# Mutations in a nanobody directed at a BrnT family toxin

Target, a bacterial BrnT family toxin: MMNWAQIAGFDWNEGNSRKNSEKHSVGQSEAEAIFFNEPLLVLEDSKHSQTEARLHALGETDDARLLHITFTLRHNDTLIRVISARDMHRKERAVYEQVKKDS

Starting nanobody (VHH), numbered sequentially along the chain: QLQLVESGGGLVQAGGSLRLSCTASGFTVAMGWFRQGPGKEREFVASIDTVFDGINYADSVKGRFTISRDNAKNTLYLQMNSLKSEDTAVYYCAAARGGRIVSLTDPDGYNYWGKGTRVTVSS

Computed backbone of the complex, before any changes:
């Protein structure tokens, strides 16, 4: 279970930073921003890996860009490691907008 | 305040079937079934999310139980086949509307709970 109080930052290296910038045009600071903005919807991946838990975040950047982020936790669950960051698909946007109305 | 109302529980002989229903009064991002047998802790049965259409089952019910949802009616179903005496429990519907949901198999991931419906499986 994720403990937001122990999160100290993000785990970036060339592998995950270049992948998201090149594939989806999502910068490092954009991806990080959704974790500081509200609302933030986080779901555990129901098709979970046997080796490393994966989580899905739906959130909003400072410029109102709506992102889906797949991430995991590293370094004893203190760092967020972004695996994939992309724009929300239509179904994801519809759910997120409903969450915003209810918040 | 989201409300969850279960129905469909009852007495059934082993090998039989029951279908549980749970109607939610509003929007949910995830719903699930939990159960509590006599003298036992509440345990996960099945869950479904509306974001990624993810479905999970506890190992003890896989192949026998099927979870489904009718989004137009805001109704969650649990089809229970090949029932066994160990399935005897109060079955609870649970839901999350938003916020953080870390694990859909953990009761702490759900903010809203029904009153439960009793299922008794006789030998």
């Amino acid at each position: 279970m994720m403990n937001w109080a122990q999160i100290a930052g993000f785990d970036w290296n060339e592998g995950n930073s270049r992948k998201n910038s090149e594939k989806h045009s999502v910068g490092q600071s954009e991806a990080e921003a959704i974790f500081f903005n509200e609302p933030l919807l986080v779901l555990e991946d129901s098709k979970h890996s046997q080796t490393e838990a994966r989580l899905h975040a739906l959130g909003e950047t400072d410029d109102a860009r709506l992102l889906h982020i797949t991430f995991t936790l590293r370094h004893n669950d203190t760092l967020i490691r972004v695996i994939s960051a992309r724009d929300m698909h239509r179904k994801e946007r519809a759910v997120y907008e409903q969450v915003k109305k209810d918040s | 305040q989201l409300q969850l109302v279960e129905s469909g529980g009852g007495l059934v002989q082993a090998g039989g079937s029951l279908r549980l229903s749970c109607t939610a009064s509003g929007f949910t991002v995830a719903m699930g079934w939990f159960r509590q047998g006599p003298g036992k802790e509440r345990e996960f049965v099945a869950s479904i999310d509306t974001v990624f259409d993810g479905i999970n089952y506890a190992d003890s019910v896989k192949g026998r139980f099927t979870i489904s949802r009718d989004n137009a009616k805001n109704t969650l179903y649990l089809q229970m086949n090949s029932l066994k005496s160990e399935d005897t429990a109060v079955y609870y519907c649970a839901a999350a509307r938003g916020g953080r949901i870390v694990s859909l198999t953990d009761p702490d991931g759900y903010n809203y709970w029904g009153k439960g419906t009793r299922v008794t499986v006789s030998s």

All structures, and all judgments of whether a mutation strengthens, weakens or maintains binding, are computed rather than measured.

## Trial 1: V102I

V102I leaves predicted affinity essentially unchanged and is not kept. Like valine, isoleucine lies against target Met1 and Met2 and forms a backbone hydrogen bond with target Glu44. The larger side chain also reaches target Trp4, without evident benefit.

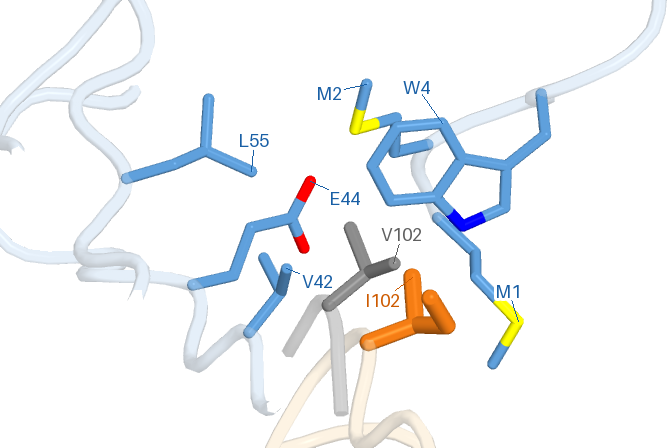
V102I, with the old side chain in gray, the new one in orange, and target residues including Met1, Met2, Trp4 and Glu44 in blue. In every panel, a dashed line is a polar contact in that particular model; the text counts only contacts that most of the models share.

## Trial 2: N56M

N56M comes out level with the working design, which remains the starting sequence. Asparagine only grazes target Ser46, whereas methionine rests against it. A small polar serine probably offers little hydrophobic surface to bury.

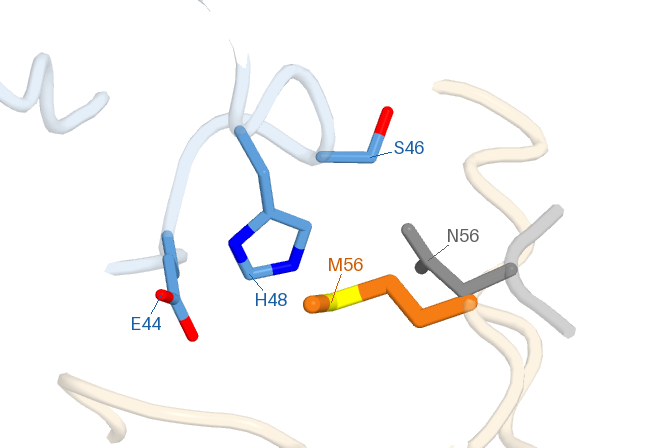
N56M beside target Glu44, Ser46 and His48.

## Trial 3: P107E

With P107E, predicted affinity holds steady, and proline stays. Neither residue makes lasting contact with the target. The nearby binder loop adjusts, with Gly99 replacing Ile101 as a backbone partner of target Val42, which suggests that it has several comparable arrangements.

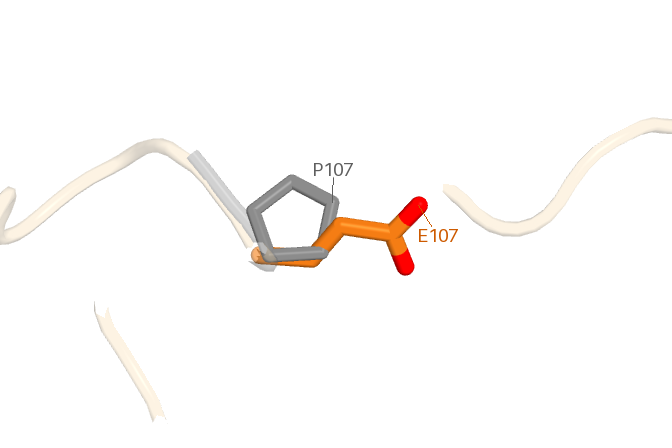
P107E, with no target residue near enough to be drawn.

## Trial 4: G54H/G99L/I101F

G54H/G99L/I101F is expected to reduce affinity and is set aside. Binder His54 meets target Asp45, while binder Leu99 contacts target Pro39 and bonds to the Val42 backbone. Binder Phe101 keeps isoleucine's contact with target Leu43 but loses Leu41 and the backbone hydrogen bonds to Val42 and Leu43. Poorer pairing with this target strand may outweigh the gains, although no mutation is isolated.

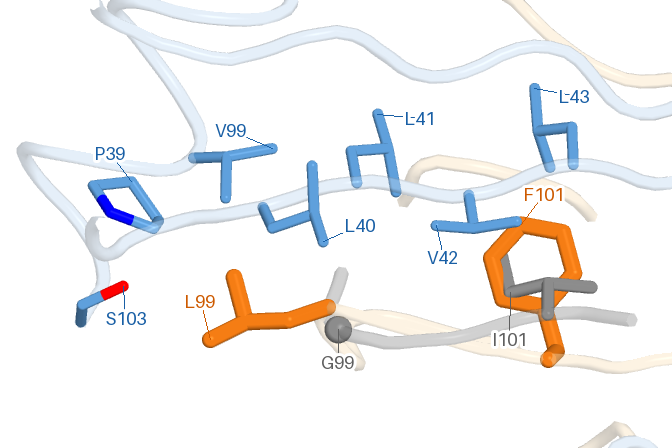
I101F and G99L along target Pro39, Leu40, Leu41, Val42 and Leu43.

## Trial 5: D108S

D108S makes no appreciable difference to the prediction and is not adopted. The aspartate's faint contact with target Met1 disappears, and binder Gly99 gains a backbone hydrogen bond with target Val42. The charge at binder position 108 appears dispensable.

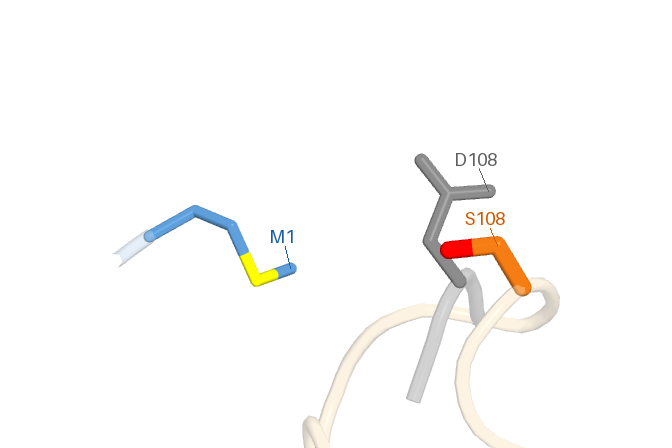
D108S near target Met1.

## Trial 6: G98S

The G98S variant is expected to bind about as well as the working design, which keeps glycine. Glycine brushes target Leu41 and Val99, and serine brushes only Val99. A small side chain seems to fit without adding a useful interaction.

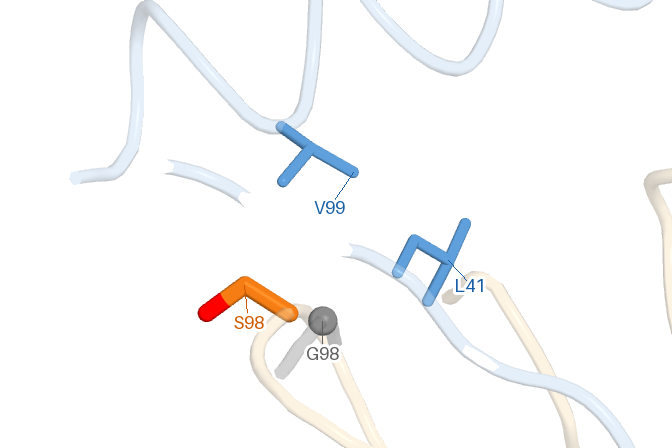
G98S with target Leu41 and Val99.

## Trial 7: G98M

Predicted affinity falls with G98M, so glycine again stays. Methionine trades the light contacts with target Leu41 and Val99 for contact with Ser103 at the target's C terminus. Since serine is tolerated at binder position 98, the cost more plausibly reflects bulk than a strict need for glycine.

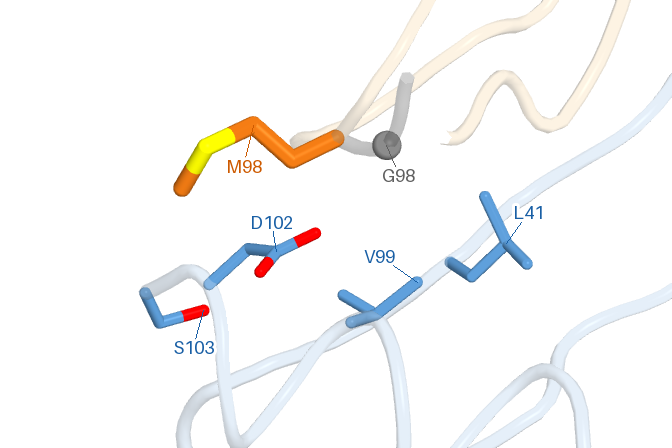
G98M with target Leu41, Val99, Asp102 and Ser103.

## Trial 8: F27T

F27T comes out behind in the prediction and is dropped. Binder Phe27 covers Val95, Gln98 and Val99 on a target helix, whereas threonine scarcely reaches Gln98 and Asp102. The short polar side chain probably cannot replace the ring's broad nonpolar surface. Contacts shift elsewhere too, with binder Ile101 releasing target Val42 and Leu43.

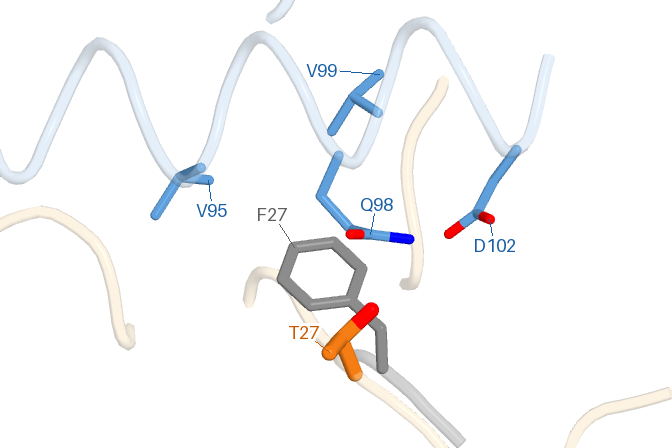
F27T facing target Val95, Gln98, Val99 and Asp102.

## Trial 9: R100M

R100M is expected to preserve affinity, and the working design is unchanged. Arginine lies against target Trp4, while methionine instead bonds through its backbone to target Val42. Binder Ile101 makes the opposite exchange, giving up its Val42 bond and gaining Trp4, so the effects may cancel.

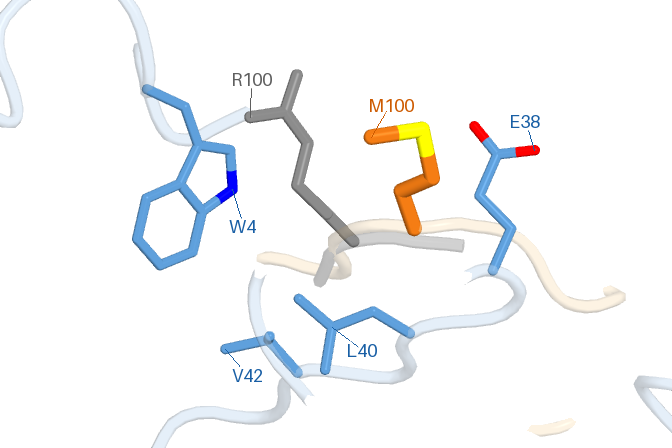
R100M among target Trp4, Glu38, Leu40 and Val42.

## Trial 10: F52Y/V102I/D108A

F52Y/V102I/D108A roughly ties with the working design in the prediction and is not retained. Binder Tyr52 keeps the ring's contacts with target Leu43, His56 and Glu92, and hydrogen bonds to His68 and Glu92. Binder position 102, however, loses its backbone bond to target Glu44, and Ala108 loses a marginal contact with target Met1. The site seems to accept either aromatic ring, though gains and losses could mask each other.

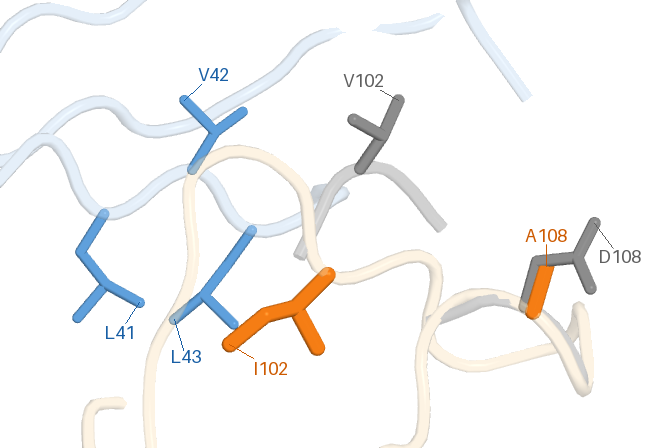
V102I and D108A with target Leu41, Val42 and Leu43, the old binder superimposed on the new pose.

## Trial 11: F27E/D53W/V102K

F27E/D53W/V102K is expected to reduce affinity sharply and is discarded. The variant cannot be placed reliably on the target, so its contacts are unknown. It puts charges where binder Phe27 and Val102 meet largely nonpolar surfaces and removes the salt bridge from binder Asp53 to target Lys91. Any of these could contribute.

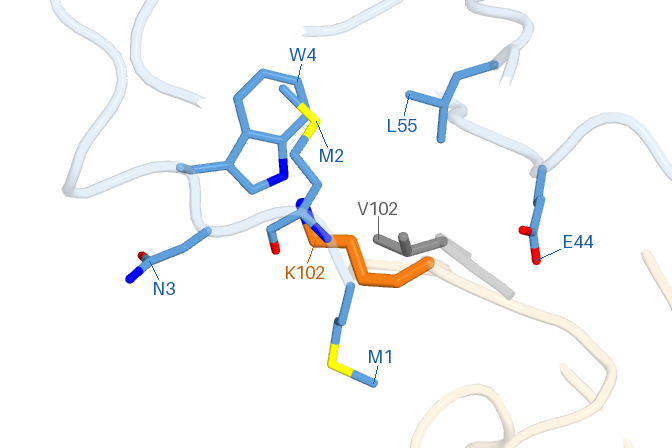
V102K near target Met1, Met2, Trp4 and Glu44, the variant superimposed on the earlier design's pose.

## Trial 12: G99R/S103R/D108L

The G99R/S103R/D108L variant is expected to be a weaker binder and is not kept. Binder Arg99 reaches target Pro39 and Val99, and binder Leu108 settles against target Met1. Binder Arg103 loses serine's hydrogen bond to target Glu44, while binder Ile101 loses its hold on target Val42 and Leu43. As in trial 4, new side-chain contacts may fail to repay disruption along the strand.

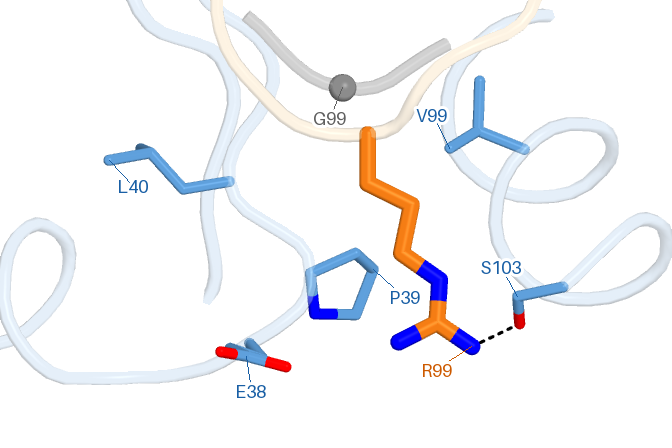
G99R with target Glu38, Pro39, Leu40, Val99 and Ser103.

## Trial 13: F27M/F52I/D53A

Predicted affinity falls steeply with F27M/F52I/D53A, and the working design stands. No dependable bound arrangement emerges. The binder loses the ring against the target helix, the ring among target Leu43, His56, His68 and Glu92, and the charge paired with target Lys91. Their individual costs cannot be separated.

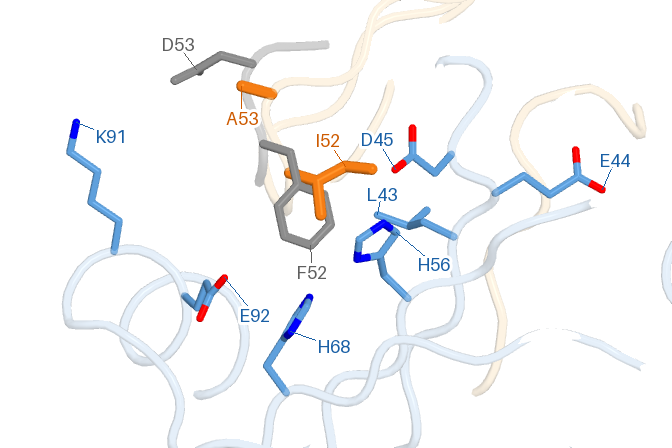
F52I and D53A with target Leu43, His56, His68, Lys91 and Glu92.

## Trial 14: V51T

V51T is expected to enhance affinity and enters the working design. Valine contacts target Leu43 and Val95, whereas threonine contacts Glu92 and Val95. Threonine has a similar shape but replaces a methyl with a hydroxyl, which may suit this boundary between nonpolar and charged surface. Elsewhere, binder Phe52 gains target Leu58 and binder Gly99 bonds to the target Val42 backbone, so the benefit may be partly indirect.

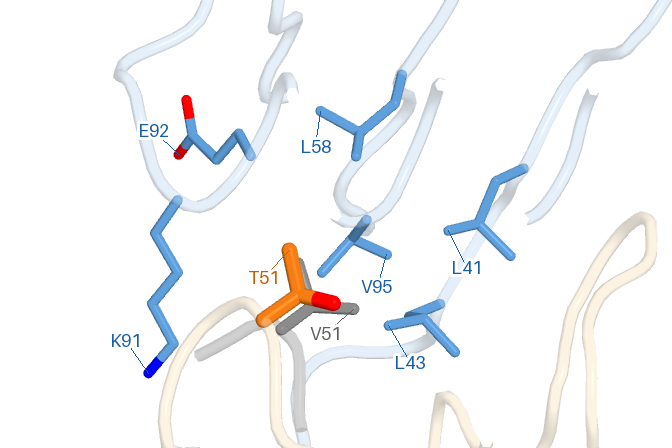
V51T among target Leu43, Leu58, Glu92 and Val95.

## Trial 15: F27Y/F52N/G98E

F27Y/F52N/G98E comes out far behind the V51T working design in the prediction and is rejected. Binder Tyr27 stays on the target helix, losing Val95 but hydrogen bonding to Asp102, and binder Glu98 finds no stable partner. Binder Asn52 only skims target His56, where phenylalanine also engages Leu43, Leu58, His68 and Glu92. Vacating this site is a plausible cause, but the other mutations may share responsibility.

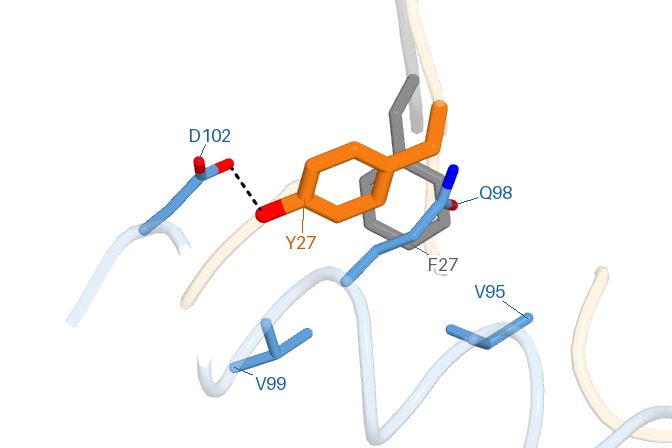
F27Y facing target Val95, Gln98, Val99 and Asp102.

## Trial 16: F27D/T50W/I101M

The F27D/T50W/I101M variant is expected to be a much weaker binder and is not carried forward. Its position on the target is too uncertain to assign contacts. In the working design, Phe27 covers the target helix, Thr50 makes a backbone hydrogen bond to target Lys91, and Ile101 contacts target Met1, Met2 and Trp4 while pairing with Val42. Added charge, added bulk and lost branching, respectively, could disturb these sites.

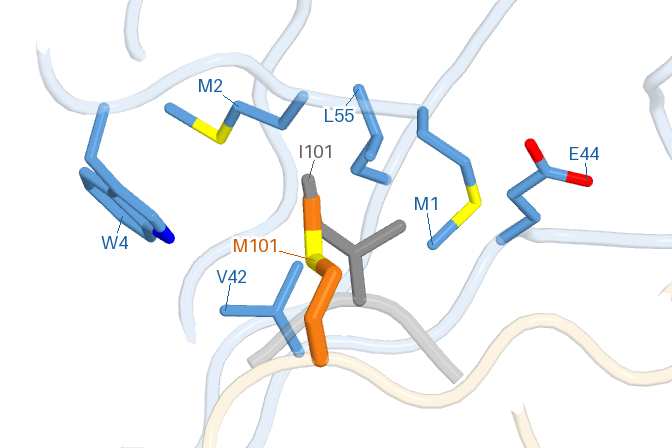
I101M near target Met1, Met2, Trp4 and Val42.

## Trial 17: A96R/R100I/T105R

Predicted affinity rises with A96R/R100I/T105R, and all three mutations join V51T in the working design. Binder Arg100 contacts target Trp4 and Leu40 and forms a salt bridge with Glu38, whereas isoleucine sits against Trp4 and Val42. Binder Ile101 regains target Leu43, and both it and binder Leu104 gain backbone hydrogen bonds to target Glu44.

A β-branched hydrophobic residue may favor an extended backbone beside the target strand. Binder positions 96 and 105 have no persistent target contact before or after, but could act through loop shape or charge, so the credit belongs to the set.

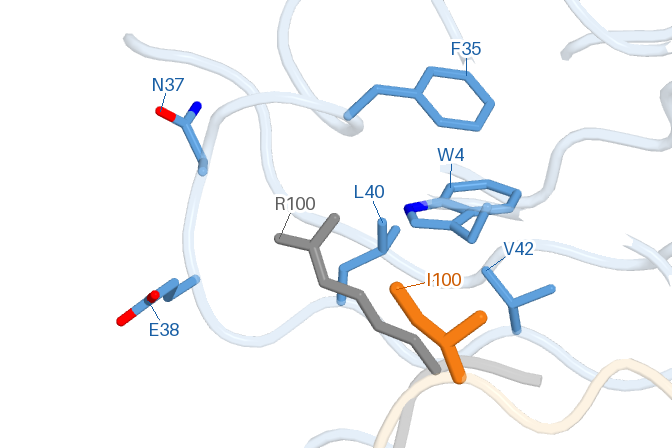
R100I among target Trp4, Glu38, Leu40 and Val42.

## Trial 18: G99D

G99D comes out ahead in the prediction and is adopted. Glycine forms a backbone hydrogen bond with target Val42, whereas aspartate rests against target Pro39. Binder Ile100 now pairs with the backbones of target Leu40 and Val42 and contacts Leu41, while binder Phe27, Val29 and Thr51 each give up some nonpolar contact.

The gain may come from this shifted strand pairing, since the aspartate makes no salt bridge with the target. Reaching Pro39 is a less convincing explanation, because leucine and arginine do so too in the unfavorable combinations of trials 4 and 12.

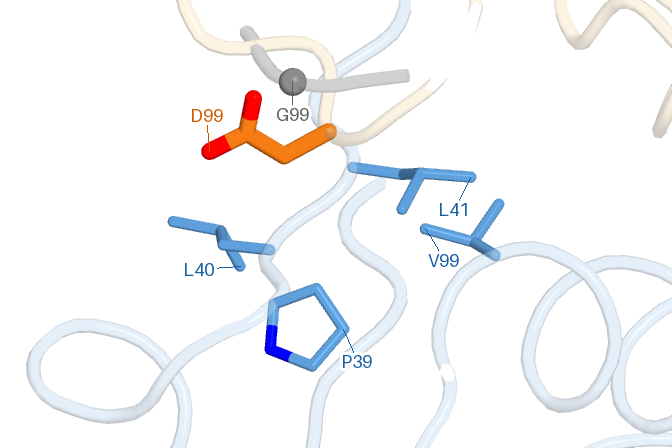
G99D with target Pro39, Leu40, Leu41 and Val99.

## The V51T/A96R/G99D/R100I/T105R design

The best design overall carries V51T/A96R/G99D/R100I/T105R. It is expected to be a much stronger binder than the starting nanobody, and its interface is predicted with confidence.

Final sequence: QLQLVESGGGLVQAGGSLRLSCTASGFTVAMGWFRQGPGKEREFVASIDTTFDGINYADSVKGRFTISRDNAKNTLYLQMNSLKSEDTAVYYCAARRGDIIVSLRDPDGYNYWGKGTRVTVSS

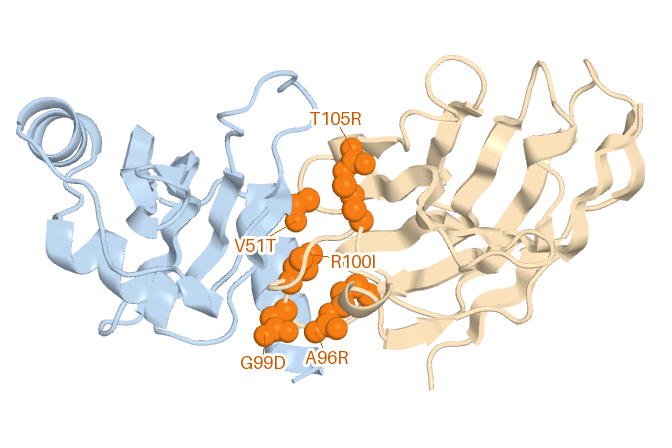
The whole final complex, with the target in pale blue, the binder in pale orange and the side chains that differ from the start as orange spheres.

## What the predictions favor against this target

Along the target strand around Leu41 to Leu43, the predictions favor backbone pairing supported by branched hydrophobic side chains. Binder Ile100 bonds to target Leu40 and Val42 and lies against Leu41 and Leu43. On either side, binder Asp99 meets target Pro39, and binder Ile101 engages target Trp4 and Leu40. Binder Arg96 and Arg105 accompany Ile100, but their own value is unresolved.

On the neighboring surface, the predictions favor aromatic rings at binder position 27, against target Val95 and Gln98, and at binder position 52, among target Leu43, His56, His68 and Glu92. A small polar threonine is preferred to valine at binder position 51, beside target Glu92. Salt bridges from binder Asp53 to target Lys91 and from binder Arg97 to target Asp102 appear in both the starting and final designs, although neither is tested alone.

The predictions disfavor threonine in place of the ring at binder position 27 and a long side chain such as methionine at 98. Combinations that remove the ring at 52 or put an acidic residue at 27 fare especially poorly. The substitutions tried singly at binder positions 56, 102, 107 and 108 change little, and an added contact at the edge of the interface does not by itself raise predicted affinity.